Client: The target is thiol peroxidase from Chloroflexota.

Target sequence: MSERTVTYLGDLIVHLDGQRLTAGDEAPEVTVQSKFHTPFDLLGDTPGKIRLVSSVPSLDTAICNEQTMLLSKEVAEMGDEFAFITVSMDLPFAQDRWCSVAGVPRNVVLSDYRDGNFGMAYGTTIRELRILHRALFVVDDENFICYVQYLPEVHEHPDYATALAVLKGLA

Starting minibinder: SAAGIRQANPMLVEMQGQLKDLAEDLGERNGSPEVLKRLHDRLQREIAATGLSQDIKREHGHSVRAIYKHLLRKLERKLAEAAQ

Folding the sequences together gives this model.
């Protein structure tokens, strides 16, 4: 089985652990944390939603900050049938502070800090760094993955326009 | 902005929007079983066609197919409702 690699800042080669997902797959159900020691089921706690799921290294970095603020606003404007979710390894305490400063609703940010379940099920765990790689997933209201983008470089902006167009088109 | 997925899917994104708009329009005005059946048959052909392109657009081809299957399931529900 070939190993999956991406670059960190252009030069450092790092490895992705977990299962690489493809459009057409059923989205894995995982438990993450909405607050410190407060479980949240990615699919079970967003029933019937068409979801944009964002995997990011850390909200405290420039690209992750911009990505999360942009996508939160765009999806909120689409209507209640849609949900935006960002997952990072940041501790929930840091996520609380980030959401307060950024003006992003706290409920769109989830932490994989405790168990690493999201990173392994969605194939975004960076082995060497123990943070999540940058990826976007569009998951329809029947829990099928309709779009996946794993970035080749950790510090690269995703194709936001395509992901949002796919999301909107699934309603 | 980026990237290969946008360029690899511009026709599909446009088609998805057009088919969604058509289905909504027909549902509001006159969603006859015959029109919905033709859309269903078209989507099934598109799904079959995208499943054959494995070498060049494996990742993008999967997205195209998944989007069409989602739309097909939605149309099948509308057909079932119209039959009642």
């Amino acid at each position: 089985m070939s190993e999956r690699t991406v670059t960190y800042l252009g030069d450092l080669i790092v490895h992705l652990d977990g299962q690489r997902l493809t459009a057409g797959d059923e989205a894995p159900e995982v438990t993450v944390q909405s607050k410190f020691h407060t479980p949240f089921d990615l699919l079970g706690d967003t029933p019937g939603k068409i979801r944009l799921v964002s995997s990011v290294p850390s909200l405290d970095t420039a690209i992750c900050n911009e990505q999360t603020m942009l996508l939160s606003k765009e999806v909120a404007e689409m209507g209640d049938e849609f949900a935006f979710i960002t997952v990072s390894m940041d501790l929930p305490f840091a996520q609380d502070r980030w959401c307060s400063v950024a003006g992003v609703p706290r409920n769109v940010v989830l932490s994989d800090y405790r168990d690493g379940n999201f990173g392994m099920a969605y194939g975004t765990t960076i082995r060497e760094l123990r943070i999540l790689h940058r990826a976007l997933f569009v998951v329809d209201d029947e829990n099928f993955i309709c779009y996946v983008q794993y970035l080749p470089e950790v510090h690269e902006h995703p194709d936001y326009a395509t992901a949002l167009a796919v999301l909107k088109g699934l309603a | 902005s980026a990237a290969g997925i946008r360029q690899a899917n511009p026709m599909l994104v446009e088609m998805q929007g057009q088919l969604k708009d058509l289905a909504e329009d027909l549902g509001e005005r006159n969603g006859s079983p015959e029109v919905l059946k033709r859309l269903h048959d078209r989507l099934q052909r598109e799904i079959a066609a995208t499943g054959l392109s494995q070498d060049i657009k494996r990742e993008h081809g999967h997205s195209v197919r998944a989007i069409y299957k989602h739309l097909l399931r939605k149309l099948e529900r509308k057909l079932a409702e119209a039959a009642q």

Consultant: All structures and binding effects discussed here are computed predictions rather than measurements.

Client: What happens to affinity when I5V+L71E+R73N is introduced into the binder?

Consultant: Predicted affinity falls sharply, and no reliable binding pose emerges. Binder Arg73, on helix 3, formed salt bridges with target Asp140 and Glu142 and lay against Phe144; asparagine is shorter and uncharged. Binder Leu71 only grazed target Gly169, and Ile5 had no steady contact. Losing the bridges is a plausible cause, though the new glutamate could also hurt.

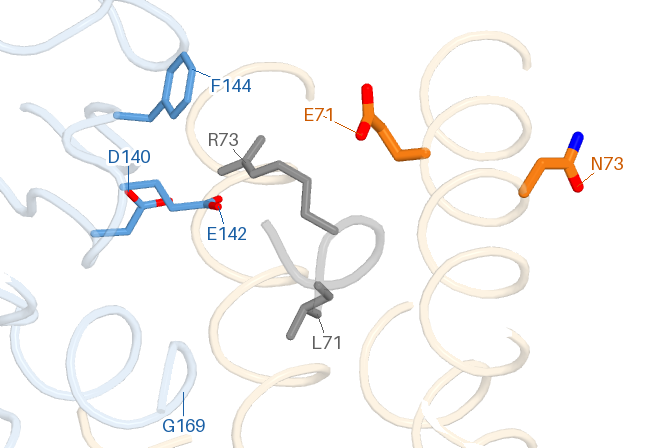
R73N and L71E overlaid on the earlier pose, with old side chains gray, new ones orange, and target Asp140, Glu142, Phe144 and Gly169 blue. These views use one predicted model apiece and draw its polar contacts as dashes; the text counts only contacts that most of the models share.

Client: Tell me what S1N+A2M+H70Y does to affinity.

Consultant: It lowers predicted affinity greatly, leaving the pose uncertain. The binder's first two residues made no lasting contact, but its His70 nestled against target Asp140 and Leu170, hydrogen bonding to the former and to the latter's backbone. Tyrosine may be too long to reproduce that arrangement.

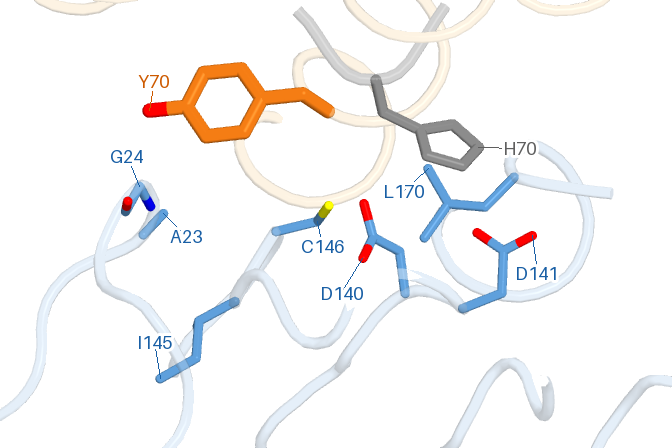
H70Y overlaid on the earlier pose, near target Asp140, Cys146 and Leu170.

Client: Is the I5K+H62R+E76R version a better binder than the starting design?

Consultant: Yes, it is predicted to be far better, and becomes the working design. Binder Arg62 rests against target Thr22 and Ala23, as histidine did, while Lys5 and Arg76 make no steady contact. The gains appear along binder helix 1: Leu12 meets target Val166, Val13 meets Ala165, and Lys20 hydrogen bonds to the Gly169 backbone. No single mutation can take the credit.

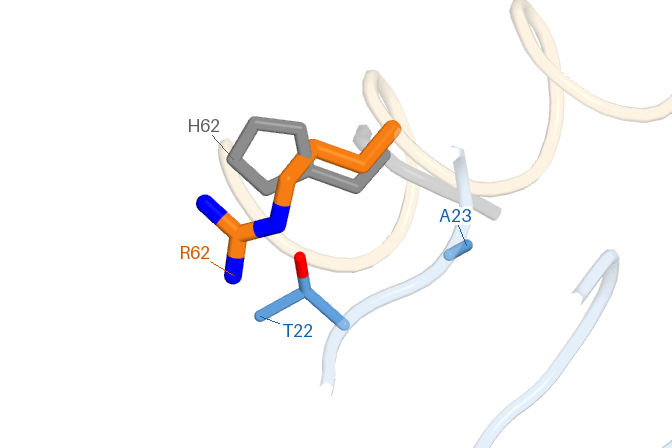
H62R beside target Thr22 and Ala23.

Client: If I56V+R65K were the only difference from the working design, would binding remain the same?

Consultant: Yes, predicted binding stays about level, so neither mutation is kept. Both are conservative swaps on helix 3, and neither position engages the target before or after.

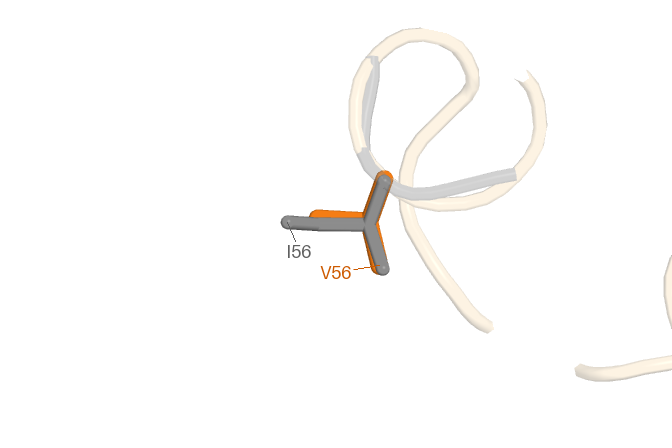
I56V, with no target residue close enough to draw.

Client: Does N9I+K20E+L71A improve complementarity at the interface?

Consultant: No, modelled binding worsens greatly, with no dependable pose. Binder Asn9 hydrogen bonded to target Asp159 and touched Thr162, while binder Lys20 bonded to the backbone of Gly169 and Ala171. Neither replacement side chain can donate such bonds. Alanine also removes hydrophobic bulk from binder position 71, near target Gly169.

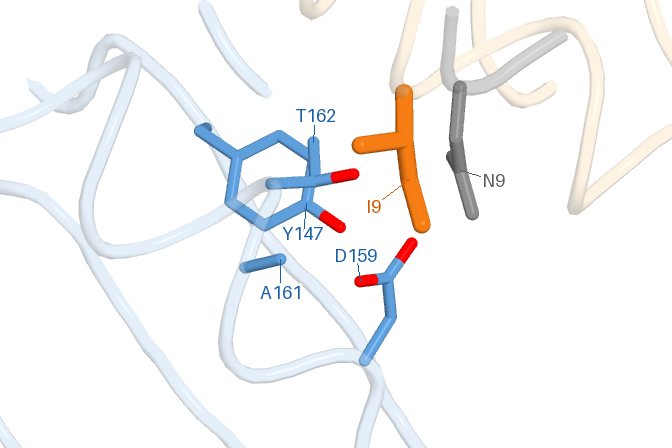
N9I overlaid on the earlier pose, near target Asp159 and Thr162.

Client: Predict the consequence of L43F+R62H for target engagement.

Consultant: Probably much weaker engagement. Binder His62 still touches target Thr22 and Ala23, and binder Ile67 gains contact with Leu170, but helix 1 loses packing against target Ala165 and Gly169. With the earlier H62R trial, this suggests arginine suits the position better than histidine. However, Phe43 on binder helix 2, though off the interface, might disturb the fold.

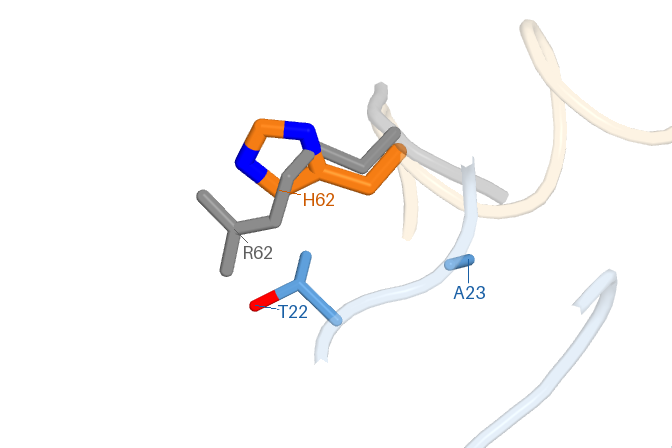
R62H beside target Thr22 and Ala23.

Client: What happens to affinity with N9E+A66L+I67M?

Consultant: Computed affinity drops steeply, and the binder cannot be placed with confidence. Glutamate puts a negative charge where binder Asn9 bonded to target Asp159, inviting repulsion. Leucine may crowd the spot where binder Ala66 fitted against target Ala23 and Cys146. Binder Ile67 only brushed target Cys146, Val166 and Leu170, so methionine's role is unclear.

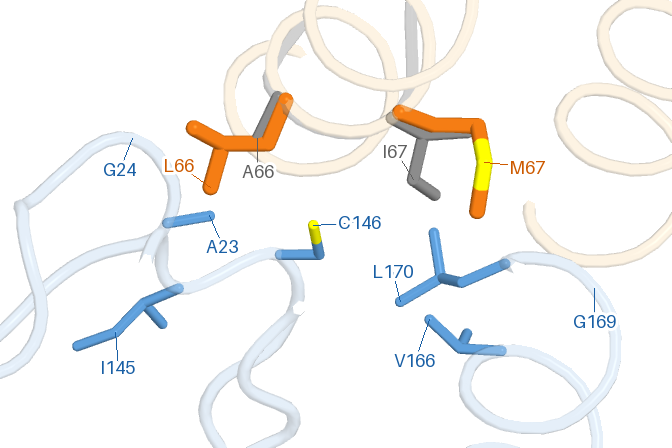
A66L and I67M overlaid on the earlier pose, near target Ala23, Cys146, Val166 and Leu170.

Client: Tell me what H60L+L71F does to affinity.

Consultant: It raises predicted affinity, and both mutations join the working design. Where binder Leu71 scarcely reached target Gly169, the larger phenylalanine lies against Leu170, a natural hydrophobic partner. Binder Lys20 loses its bond to the Gly169 backbone. Position 60 has no steady contact either way, so the ring is the likelier contributor, though this trial does not separate them.

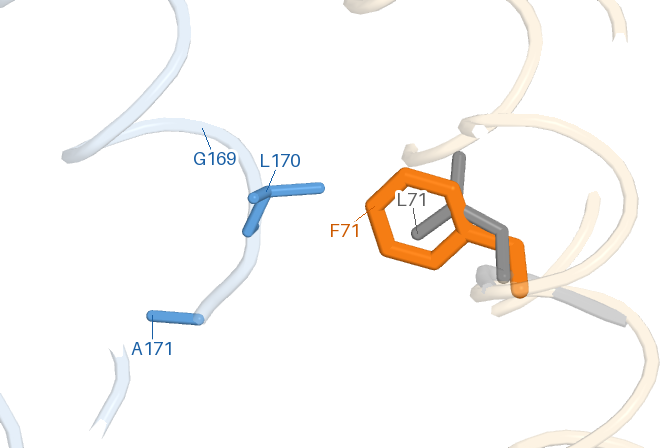
L71F beside target Gly169, Leu170 and Ala171.

Client: Is the Q16E+R62V+K74M version a better binder than the working design?

Consultant: No, it is predicted to be far poorer, without a trustworthy pose. Binder Gln16 hydrogen bonded to the backbone of target Val166 and Gly169; glutamate would probably face those carbonyl oxygens with a negative charge. Valine, a poor helix former, replaces binder Arg62 beside target Ala23, and methionine removes the charge of binder Lys74, which skimmed Leu170 and Ala171.

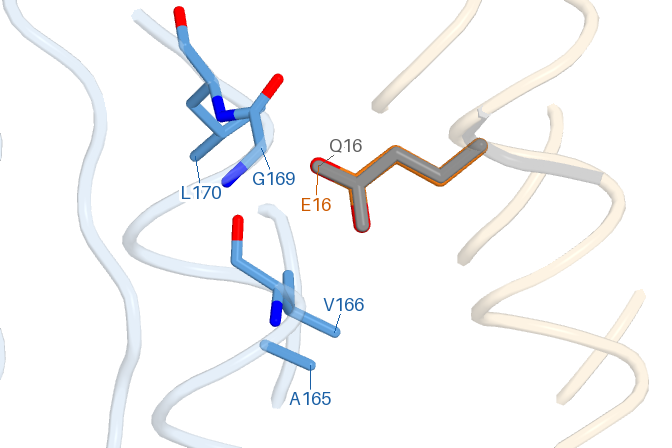
Q16E overlaid on the earlier pose, near target Val166 and Gly169.

Client: If A66L+R77A were the only difference, would binding remain the same?

Consultant: No, it is expected to decrease greatly. Binder Leu66 meets target Gly24 and Phe144 instead of Ala23 and Cys146, and Ala77 gives up the salt bridge to target Glu142. The pose shifts, separating binder His70 from target Asp140 and breaking binder Lys20's bond to Ala171. Leucine's bulk may push the binder aside, though the missing bridge could matter too.

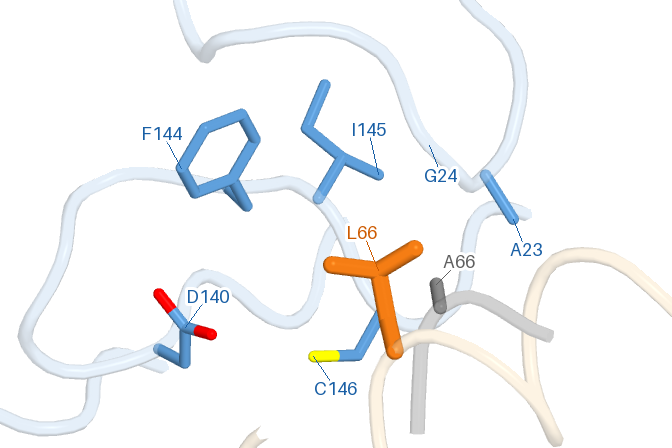
A66L among target Ala23, Gly24, Phe144 and Cys146.

Client: Does A3E+Q16M+R62N improve complementarity?

Consultant: No, predicted binding is essentially unchanged, and the working design stays. Binder Met16 keeps the packing against target Val166 and Gly169 without glutamine's hydrogen bonds, Asn62 still touches target Ala23, and position 3 remains uninvolved. Binder Phe71 loses target Leu170, but new links may compensate: binder Glu59 pairs with target Arg20, while binder Lys20 and Ser63 bond to the backbones of Gly169 and Cys146, respectively.

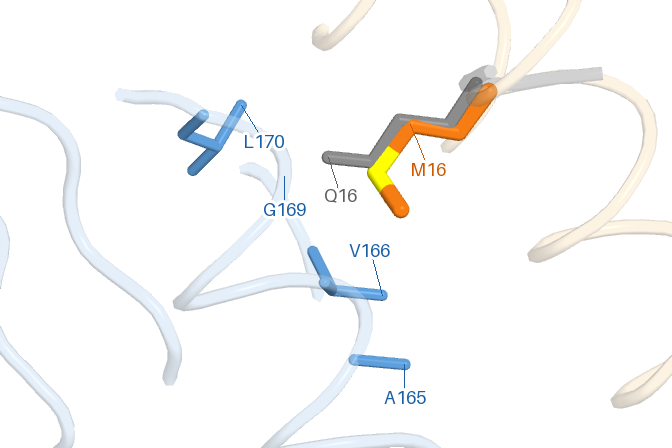
Q16M beside target Val166 and Gly169.

Client: Predict the consequence of P10R+E34G+A82K for engagement.

Consultant: Probably no real change, so they are not carried forward. These positions, one on each binder helix, have no steady target contact in either version. A salt bridge appears between binder Glu59 and target Arg20, without evident benefit.

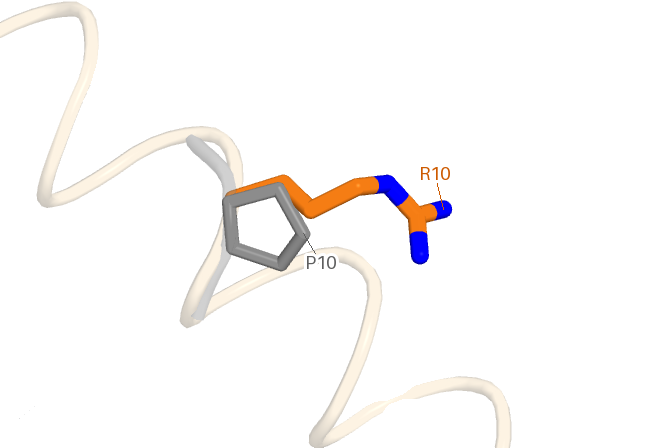
P10R, with no target residue near enough to show.

Client: What happens to affinity when E24F+H70M is introduced?

Consultant: Predicted affinity falls a long way. Binder Met70 still lies against target Asp140 and Leu170 but lacks histidine's hydrogen bonds, suggesting that filling the space is insufficient. Binder Phe24 loses glutamate's faint touch on target Ala171. The binder's Val13 and Phe71 also lose their packing, although its Lys74 gains a bond to the Leu170 backbone.

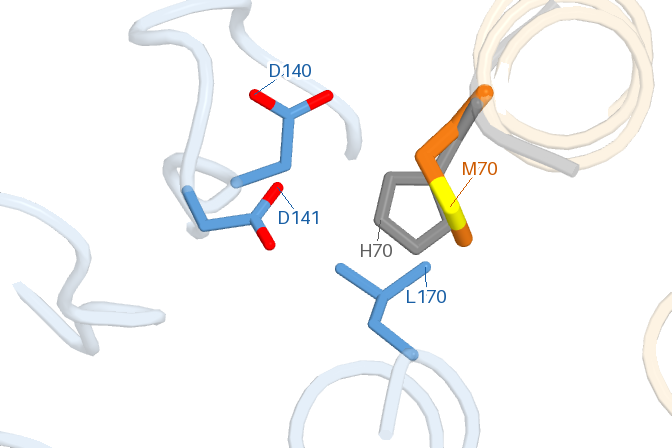
H70M beside target Asp140, Asp141 and Leu170.

Client: Tell me what R62Y+H70P does to affinity.

Consultant: It lowers computed affinity drastically, and no convincing pose remains. Proline cannot make binder His70's bonds to target Asp140 and Leu170, and probably distorts helix 3. Tyrosine brings a bulky ring beside target Ala23, but its share of the loss is unknown.

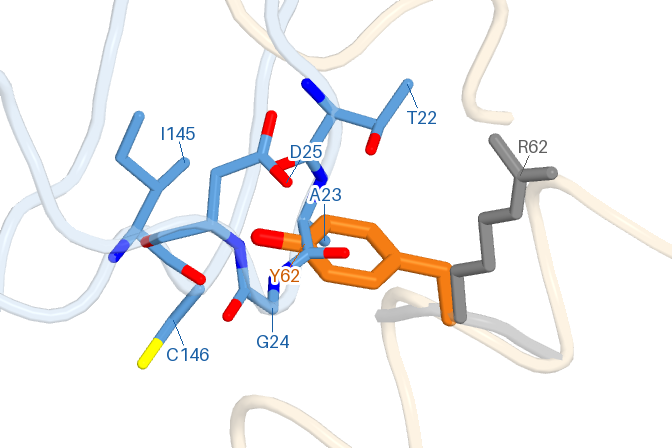
R62Y overlaid on the earlier pose, near target Thr22, Ala23 and Gly24.

Client: Does the S63A+F71D+R77E version bind better than the working design?

Consultant: No, it is modelled as much poorer, with its placement unresolved. Aspartate puts a charge where binder Phe71 met hydrophobic target Leu170. Glutamate turns binder Arg77's attraction to target Glu142 into likely repulsion. Binder Ser63, which lightly touched target Ala23, Cys146 and Tyr147, also loses its hydroxyl.

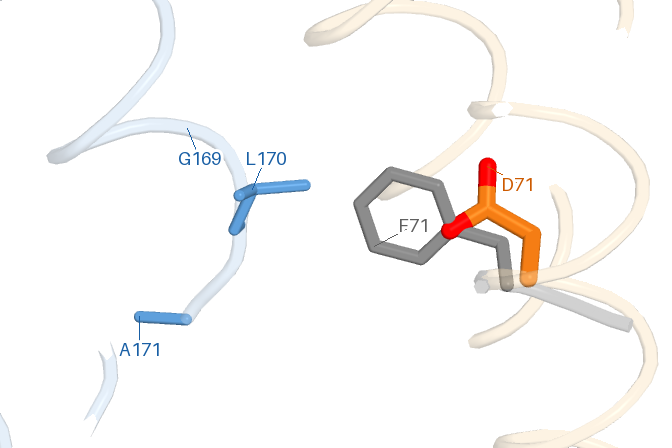
F71D overlaid on the earlier pose, near target Gly169, Leu170 and Ala171.

Client: With H70R+K74V+R77K as the only difference, would binding remain the same?

Consultant: No, predicted binding decreases, though less than in the other trials replacing His70. Binder Arg70 keeps the packing and the bond to target Leu170's backbone, and trades the Asp140 hydrogen bond for a salt bridge with Asp141, which may soften the loss. Binder Val74 and Lys77 make no steady contact, so position 77's bridge to target Glu142 disappears despite the retained charge. Binder Ser63 gains a bond to target Cys146, but Lys20 loses its bond to Ala171 and Phe71 its packing against Leu170.

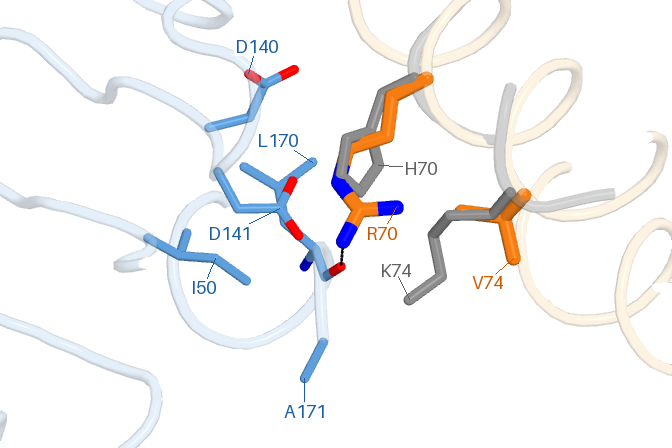
H70R and K74V near target Asp140, Asp141, Leu170 and Ala171.

Client: Which design is best overall?

Consultant: The one carrying I5K+H62R+E76R and H60L+L71F. It is predicted to bind far better than the start, with a confidently modelled interface.

Final sequence: SAAGKRQANPMLVEMQGQLKDLAEDLGERNGSPEVLKRLHDRLQREIAATGLSQDIKRELGRSVRAIYKHFLRKLRRKLAEAAQ

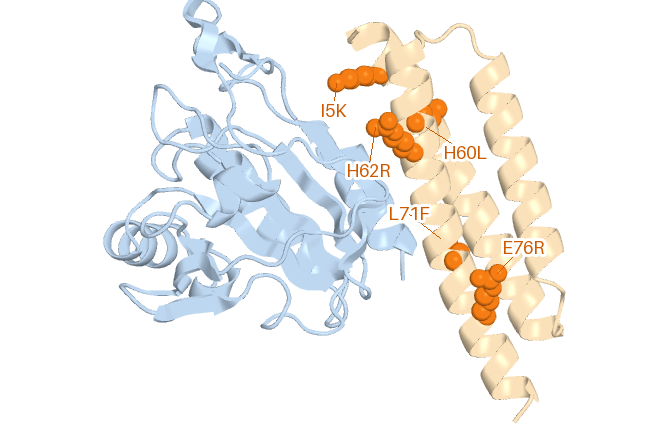
The final complex, with the target pale blue, the binder pale orange and side chains that differ from the start as orange spheres.

Client: What does this target want from a binder?

Consultant: On binder helix 3, the predictions favor His70 bonding to target Asp140 and the Leu170 backbone, with Arg73 and Arg77 facing the acidic patch of Asp140 and Glu142. They also favor a small residue at 66 and phenylalanine at 71. Arginine does well at 62, though asparagine appears tolerable.

On helix 1, they favor Asn9 bonding to target Asp159, hydrophobic Leu12 and Val13 against target Tyr147, Val166 and Ala165, neutral glutamine or perhaps methionine at 16, and Lys20 reaching the target's C-terminal backbone.

They argue against replacing His70, shortening Arg73 or Arg77, adding bulk at 66, or placing acidic residues at 9, 16, 20, 71 or 77. Because every trial combines mutations, each of these preferences remains an inference.